# A minibinder against a Corynebacterium chemotaxis protein

A lone tryptophan, set on a helix with arginines on either side, was the most distinctive residue of the site studied here. The target was a chemotaxis protein from Corynebacterium, possibly just one domain of it, and the binder was a 69-residue miniprotein with two main helices and a C-terminal tail.

Target sequence: MTDVFFDEQDVSQRLNRVIEENQAQRSAHMADVPAFSPAAAGRDFAGQGARIQAMLERLHSRGVWRLDNITATAAAARAQIKEFSALDEANAASLTHAEPSFGGGVR

Starting binder: SIELEIELIKAIARLKSLLKAFDQAKKDGKDPSKELTEAPLDALAYALSVADKVDKELVKKFGFKEPNK

Predicted starting complex, target first:
């Protein structure tokens, strides 16, 4: 069995897709605002309506927190892959420039 | 865990169903106060308790930063 280097382009595309899907879910989640006004509960239940609204906002905020952490993790992984690819390109460019007259056909 | 995530999805679905029933009761001219306060508050408390368990698991297993309180 041969070791296979990861395909930077394929992994980056998969990470981009995760980020895009999470951002779409985040946008849909933000558009699904718990629009629960205390006035909607009527005068007799304004205090309880405010409690329902506050608890809905907490639950909604936790959903945002989860989505943002997934996006941040995927973005960090993508940045590390880009840094690795940039380092690899710099190493290849250095080898190309280092010995064009004597070692250019070797390697 | 998958089991906790499924339970959270169920809890949110039940909450949404109860809020939809409140909206229907308003349209029907029924007294919204009982359906507004008792069932949705219980469903919210449960959903938040399940979300807290999910969030603690994510912090412990995956190193997520602690959520705001």
């Amino acid at each position: 069995m041969t070791d296979v280097f990861f395909d930077e382009q394929d992994v980056s595309q998969r990470l981009n897709r995760v980020i895009e899907e999470n951002q779409a879910q985040r946008s849909a989640h933000m558009a699904d605002v718990p629009a629960f006004s205390p006035a909607a509960a009527g005068r007799d239940f304004a205090g309880q309506g405010a409690r329902i609204q506050a608890m809905l906002e907490r639950l909604h905020s936790r959903g945002v927190w989860r989505l943002d952490n997934i996006t941040a993790t995927a973005a960090a992984a993508r940045a590390q892959i880009k840094e690795f690819s940039a380092l690899d390109e710099a190493n290849a460019a250095s080898l190309t420039h280092a010995e064009p007259s004597f070692g250019g056909g070797v390697r | 865990s998958i089991e906790l995530e499924i339970e959270l999805i169920k809890a949110i679905a039940r909450l949404k169903s109860l809020l939809k029933a409140f909206d229907q009761a308003k349209k029907d001219g029924k007294d919204p106060s009982k359906e507004l306060t008792e069932a949705p508050l219980d469903a919210l408390a449960y959903a938040l308790s399940v979300a807290d368990k999910v969030d603690k698991e994510l912090v412990k297993k995956f190193g997520f930063k602690e959520p705001n309180k």

Structures and outcomes alike were computed, so every verdict came from a predicted complex and none from an assay. Each mutant was compared with the parent sequence, meaning the best design up to that point.

Mutant 1. P67N replaced a proline in the binder's tail with asparagine. The starting binder could not be placed reliably on the target, so Pro67 had no known partners. The modelled complex suggested that the mutation loosened binding, and it was dropped. The mutant's placement was also uncertain, although losing proline's rigid ring may have made the tail harder to order.

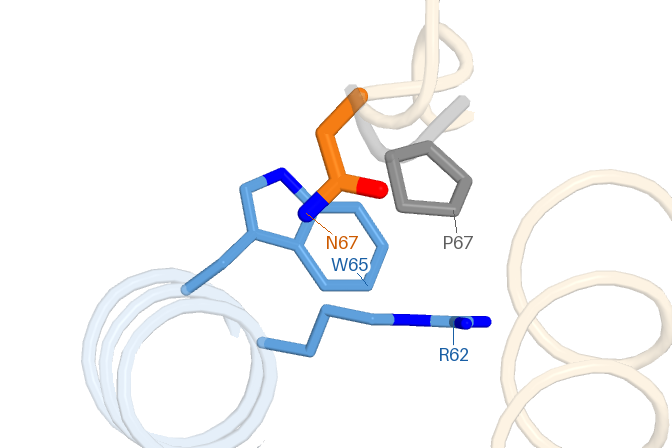
P67N, with the old side chain in gray, the new one in orange, and target Arg62 and Trp65 in blue. In every panel, a dashed line is a polar contact in that particular model; the text counts only contacts that most of the models share.

Mutant 2. K16Y put an aromatic ring on the binder's first helix in place of Lys16, whose contacts were unresolved. The binder ended up with weaker predicted binding, so lysine stayed. Tyr16 could not be located against the target with confidence either, leaving open whether lost charge or added bulk mattered.

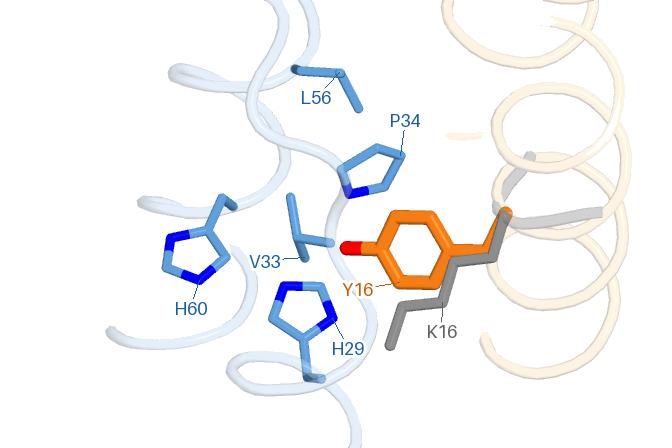
K16Y near target His29, Val33, Pro34, Leu56 and His60, with the old binder overlaid on the new pose.

Mutant 3. D55A removed a carboxylate from the binder's second helix, where Asp55 had no assignable contacts. Modelled with the target, the mutant was seemingly a weaker binder and was set aside. Its docking remained doubtful. Since alanine generally suits helices, the missing charge seemed a likelier cause than a damaged fold.

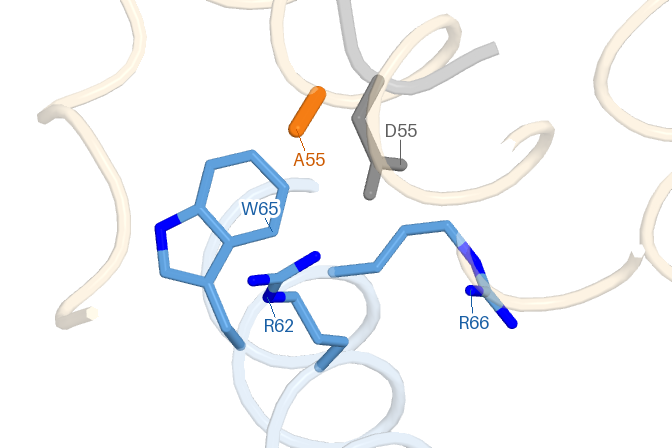
D55A with target Arg62, Trp65 and Arg66.

Mutant 4. K65W exchanged the binder's Lys65, a tail residue with no established partner, for tryptophan. The model suggested that binding was essentially unchanged, and the parent sequence was retained. No dependable pose emerged, so nothing indicated that the large ring had found a surface to cover.

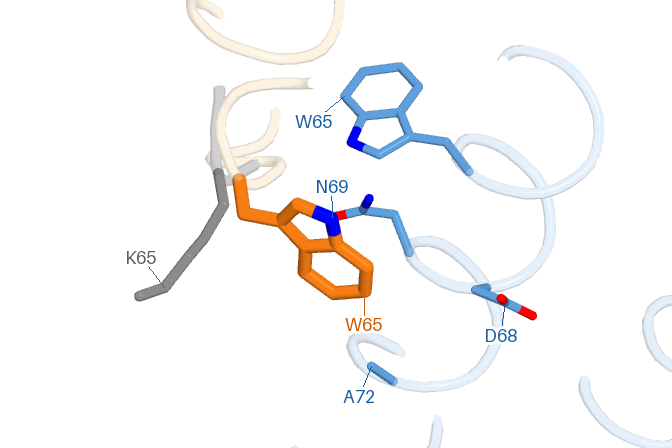
The binder's K65W mutation beside target Trp65, Asp68, Asn69 and Ala72.

Mutant 5. A51W enlarged a small residue on the binder's second helix, Ala51, whose neighbours on the target were uncertain. With this mutation, predicted binding came out worse, and alanine was kept. Crowding by the indole was plausible, but the complex was too poorly defined to show it.

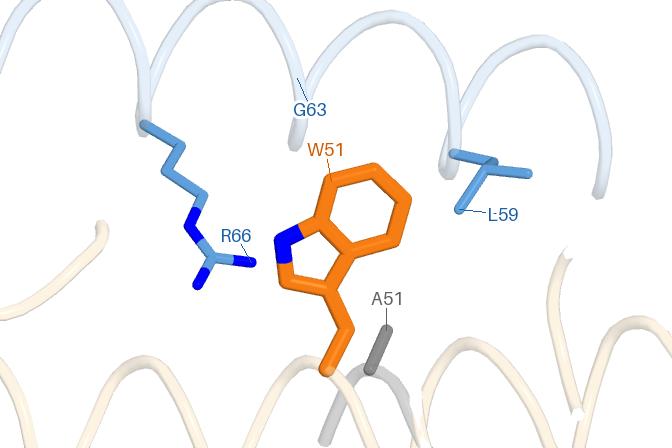
A51W with target Leu59, Gly63 and Arg66.

Mutant 6. F64S traded Phe64 in the binder's tail, again without trustworthy contacts, for a small polar serine. In the computed complex this mutant appeared to bind more weakly, and it was discarded. It had no settled orientation, so the natural explanation, a loss of hydrophobic surface to bury, remained an inference.

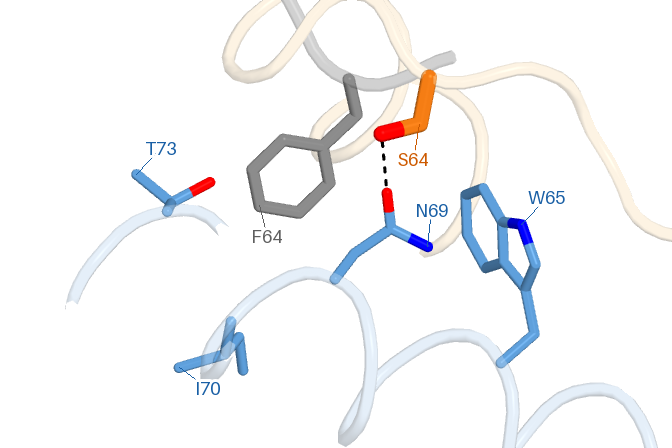
F64S with target Trp65, Asn69, Ile70 and Thr73.

Mutant 7. T37V swapped a hydroxyl for a methyl group early in the binder's second helix, where Thr37 had no reliable contacts. The modelled complex suggested much tighter binding, and this mutant became the parent sequence. The binder now docked confidently, with Val37 nestled against target Ala41, Phe45 and Gln48. Threonine and valine are nearly the same shape, so the gain probably came from polarity: burying a hydroxyl against a largely nonpolar patch costs hydrogen bonds to water, whereas burying a methyl is favorable.

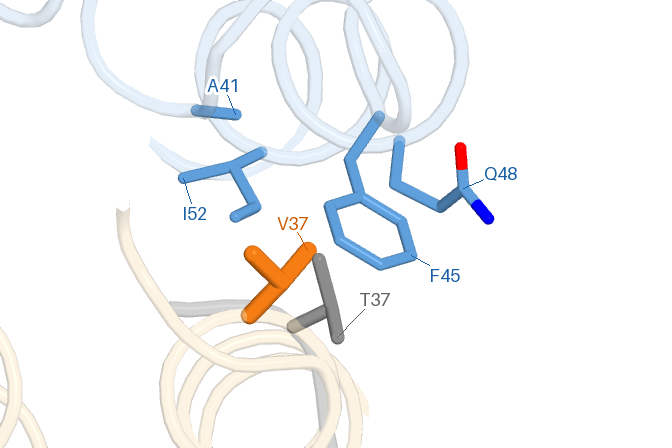
T37V with target Ala41, Phe45, Gln48 and Ile52.

Mutant 8. K69N changed the binder's C-terminal residue, Lys69, which had made no consistent contact with the target. The binder ended up binding better in the prediction, and the mutation was carried forward. Its new Asn69 rested against target Arg58 and hydrogen-bonded to target Ser61 and Arg62, with a backbone hydrogen bond to Arg62 as well. A neutral amide, able to donate and accept hydrogen bonds, likely suited this arginine-rich surface better than another positive charge.

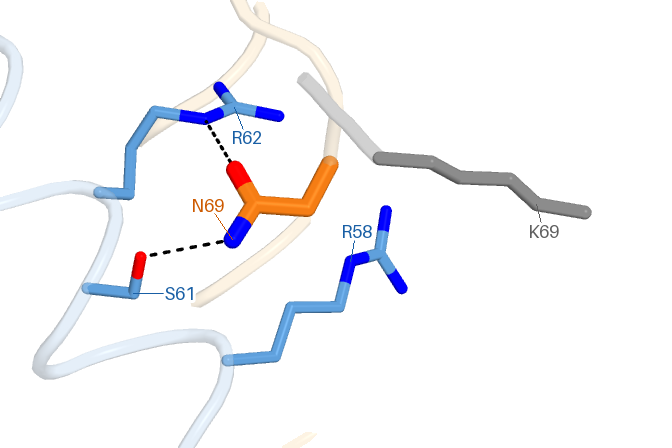
K69N with target Arg58, Ser61 and Arg62.

Mutant 9. D52P placed proline in the binder's second helix, where Asp52 had formed a salt bridge with target Arg62. Modelled in complex, the mutant was seemingly a far weaker binder and was rejected. It no longer had a well-defined position on the target. Proline removed the charge and also lacks the backbone amide hydrogen that a helix uses, so either effect, or both, could have been responsible.

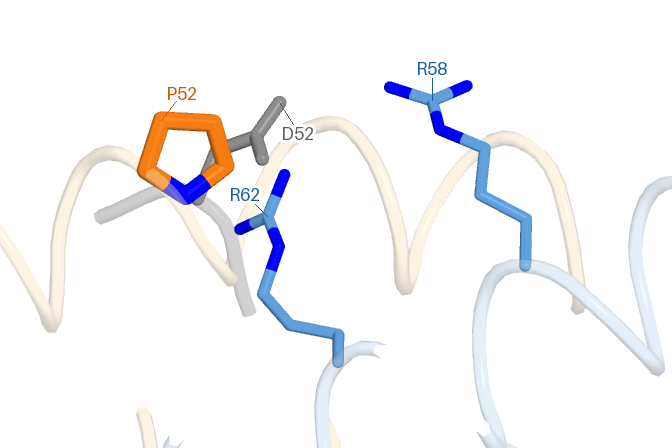
D52P overlaid on the earlier design's pose, with target Arg58 and Arg62.

Mutant 10. L15V shortened Leu15 on the binder's first helix, which had only grazed target Leu56 and Leu59. The model suggested that this tightened binding, and Val15 joined the parent sequence. Valine itself merely brushed target Leu56. Elsewhere, binder Pro40 gained packing against target Ile52, while binder Phe22 lost its contact with target Ala41. The smaller side chain may have let the helices settle differently, making the benefit an indirect one.

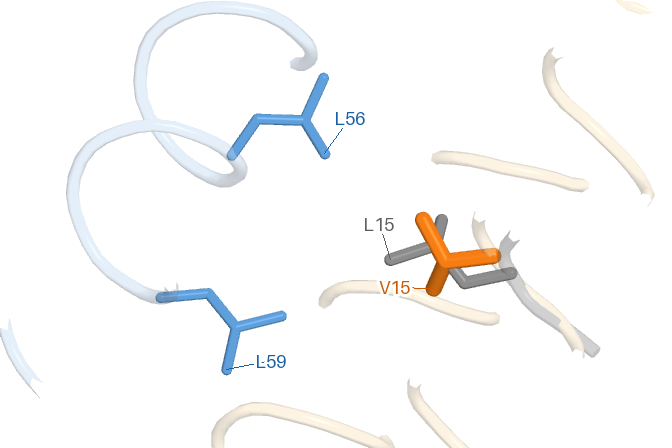
L15V with target Leu56 and Leu59.

Mutant 11. L8F introduced phenylalanine on the binder's first helix, where Leu8 had lightly touched target Arg66. Here the binder ended up with poorer computed binding, so leucine remained. Both Phe8 and binder Ile12 now packed against target Leu59. These added contacts did not explain the decline, and they showed that touching more of the target need not improve a design.

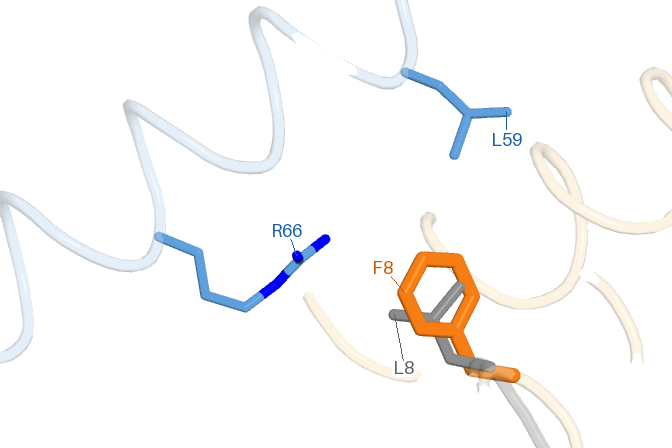
L8F with target Leu59 and Arg66.

Mutant 12. V54Y put tyrosine on the binder's second helix in place of Val54, which had just reached target Arg66. The modelled mutant seemed no different as a binder and was not adopted. Tyr54 lay against that arginine, binder Asp52 gained a salt bridge to target Arg58, and binder Lys65 gained a backbone hydrogen bond to target Asn69. Why these brought no net benefit was unclear.

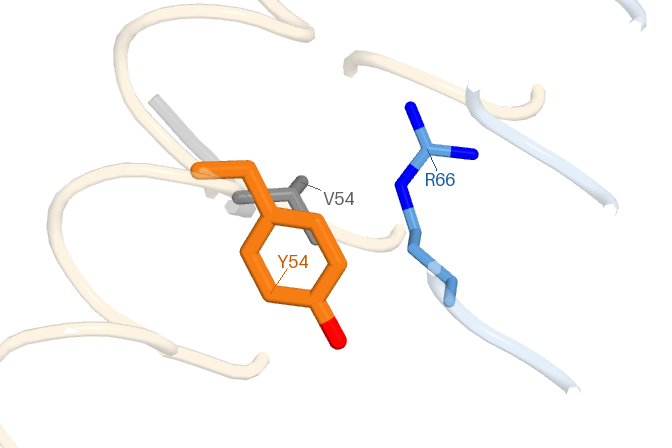
V54Y beside target Arg66.

Mutant 13. V54E gave the same binder position a negative charge, replacing the valine that skimmed target Arg66. The predicted complex suggested no real change in binding, and the parent sequence stood. Glu54 made only glancing contact with the arginine and formed no salt bridge. Taken with the tyrosine result, this pointed to a tolerant position at the rim of the interface.

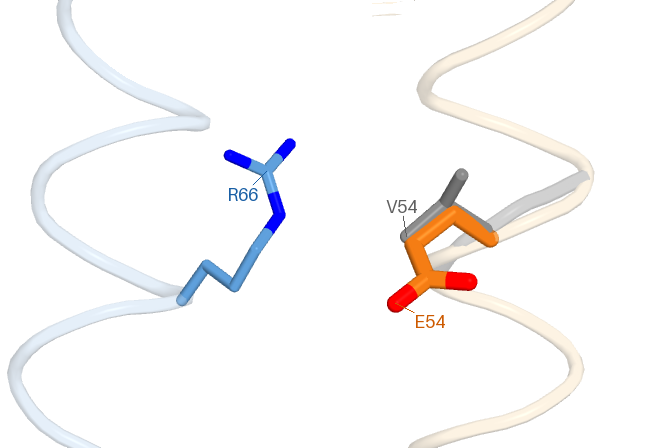
V54E beside target Arg66.

Mutant 14. A47Y substituted tyrosine for Ala47, which had sat against target Leu59 from the middle of the binder's second helix. As for predicted binding, it ended up far worse, and alanine was retained. Tyr47 still contacted Leu59, and binder Phe22 regained its contact with target Ala41. The contacts alone did not account for so large a loss, but a ring in a space suited to a methyl may have disturbed the seating of the helix.

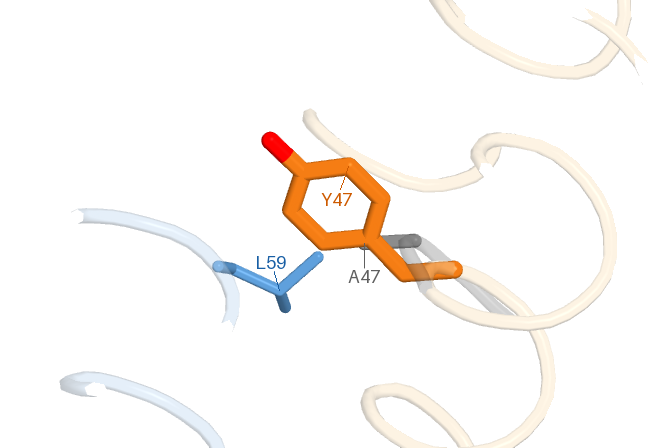
A47Y beside target Leu59.

Mutant 15. P67E put glutamate in the binder's tail, where Pro67 now lay against target Arg62 and Trp65. Modelled with the target, this mutant looked like a weaker binder and was dropped. Glu67 kept only a faint contact with the tryptophan and did not pair with the arginine. Since asparagine had also fared worse here, proline's ring probably mattered, both as a surface for the indole and as a restraint on the backbone.

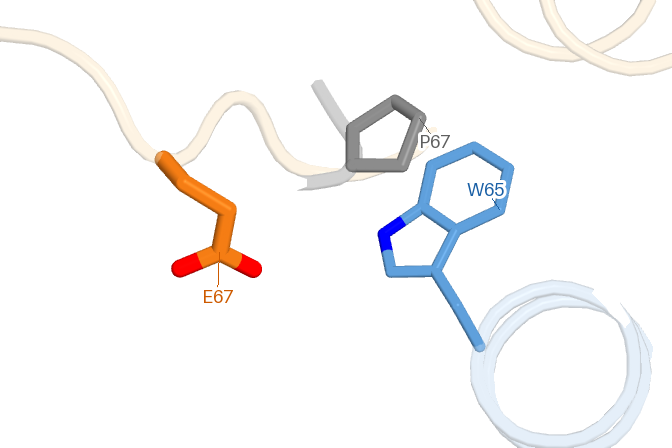
P67E beside target Trp65, with the old binder overlaid on the new pose.

Mutant 16. L41N placed a polar amide on the binder's second helix, where Leu41 had packed against target Gln48, Arg51 and Ile52. The model suggested that binding loosened greatly, so leucine stayed. The mutant could not be docked with confidence. Leucine had probably covered the isoleucine and the nonpolar stems of the other two residues, a job for which asparagine was poorly suited despite its similar size.

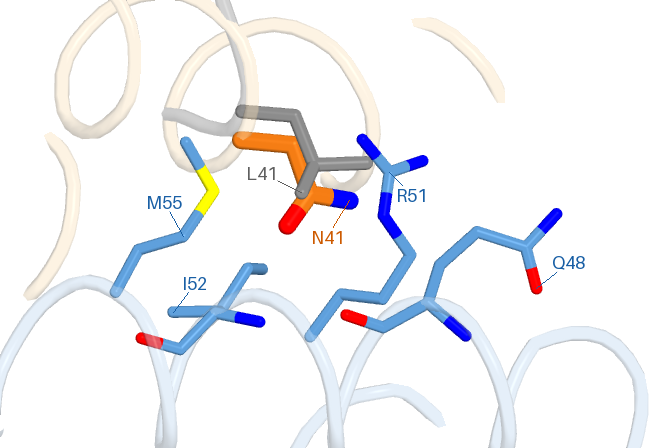
L41N overlaid on the earlier design's pose, with target Gln48, Arg51, Ile52 and Met55.

Mutant 17. L41V replaced that same leucine, lying against target Gln48, Arg51 and Ile52, with a shorter hydrophobic residue. The binder ended up binding worse in the model, and the mutation was left behind. Val41 kept the same partners, and binder Asp52 gained a salt bridge to target Arg58. The loss was milder than with asparagine, suggesting that nonpolar character preserved the pose while leucine's longer reach gave the better fit.

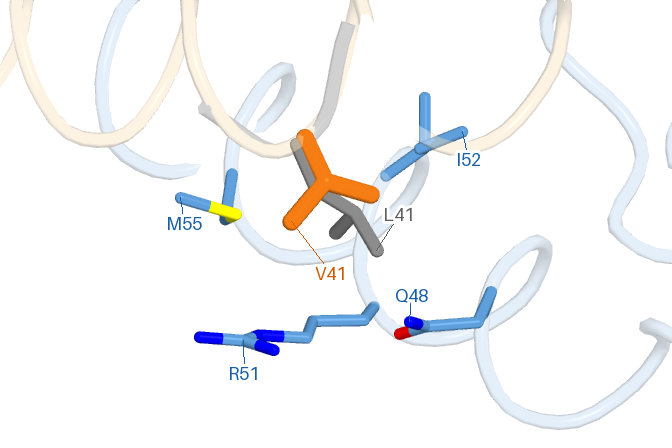
L41V with target Gln48, Arg51, Ile52 and Met55.

Mutant 18. L44Y changed Leu44 on the binder's second helix, which had nested among target Ile52, Met55 and Leu56. In the modelled complex the mutant was seemingly a much weaker binder, and it was rejected. No reliable pose survived to show tyrosine's contacts. Its long, rigid ring and polar tip were probably hard to accommodate in this aliphatic patch.

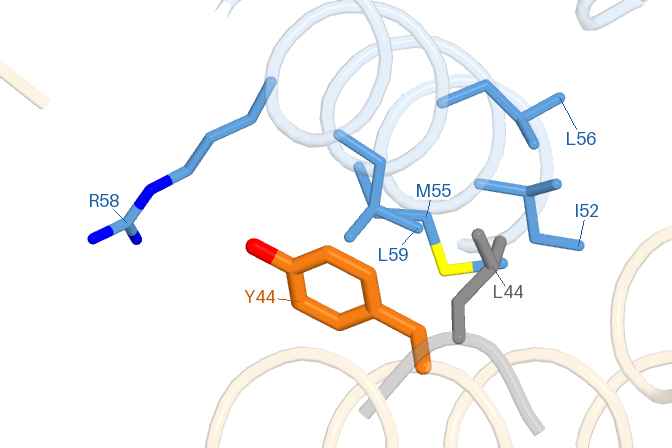
L44Y with target Ile52, Met55, Leu56, Arg58 and Leu59.

Mutant 19. N69E put glutamate at the binder's C-terminus, where Asn69 had made hydrogen bonds with target Arg58, Ser61 and Arg62. The computed complex suggested looser binding, and asparagine was kept. Glu69 scarcely reached the two arginines, and the hydrogen bonds were gone. With both lysine and glutamate ranking below asparagine, side-chain length and hydrogen-bond geometry seemed to matter more than complementary charge.

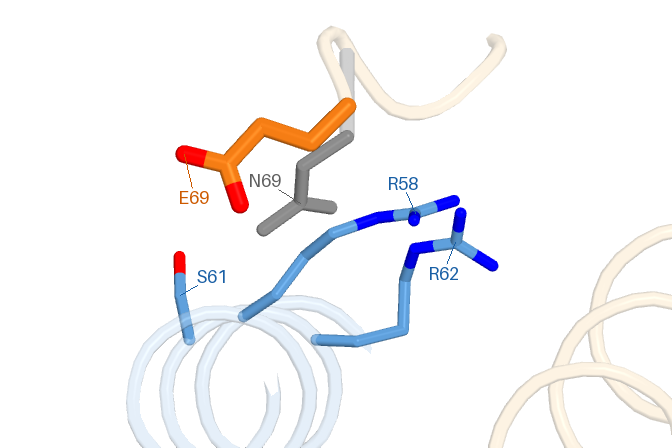
The binder's N69E mutation with target Arg58, Ser61 and Arg62.

The best design overall was mutant 10, which carried T37V, K69N and L15V. It had a confidently modelled interface and was predicted to bind far better than the starting binder.

Final binder: SIELEIELIKAIARVKSLLKAFDQAKKDGKDPSKELVEAPLDALAYALSVADKVDKELVKKFGFKEPNN

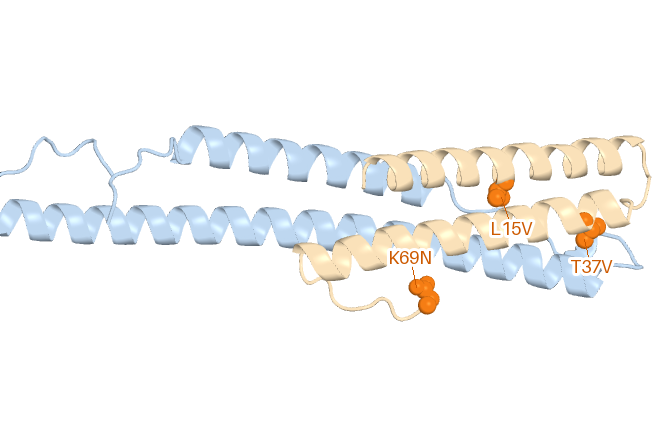
The whole final complex, with the target in pale blue, the binder in pale orange, and side chains that differ from the start as orange spheres.

Above all, the predictions favored a closely fitted aliphatic face on the binder's second helix. That meant valine at position 37 against target Ala41 and Phe45, leucine at 41 against target Gln48, Arg51 and Ile52, leucine at 44 among target Ile52, Met55 and Leu56, and a small alanine at 47 against target Leu59. Binder Leu48 extended this face, and binder Leu19 and Phe22 covered target Phe36, though none of those three was varied. Just off the interface, valine was preferred to leucine at binder position 15.

Around the target's tryptophan and arginines, the predictions favored a mixture of acids, rings and a short amide. In the final model, binder Asp52 paired with target Arg62, and binder Asp55 with target Arg62 and Arg66. The binder's Phe64 and Pro67 lay against target Trp65, while its terminal asparagine supplied hydrogen bonds. Elsewhere, binder Lys16 paired with target Asp32. These contacts offered a likely explanation, in hindsight, for the early losses at binder positions 16, 55, 64 and 67.

Binder position 54 tolerated both replacements tried, but gained nothing from them. What the predictions argued against was aromatic bulk at binder positions 8, 44, 47 and 51, polar side chains at 37 and 41, proline in place of the helical Asp52, long charged residues at 69, and removal of the salt bridges or the rings in the tail.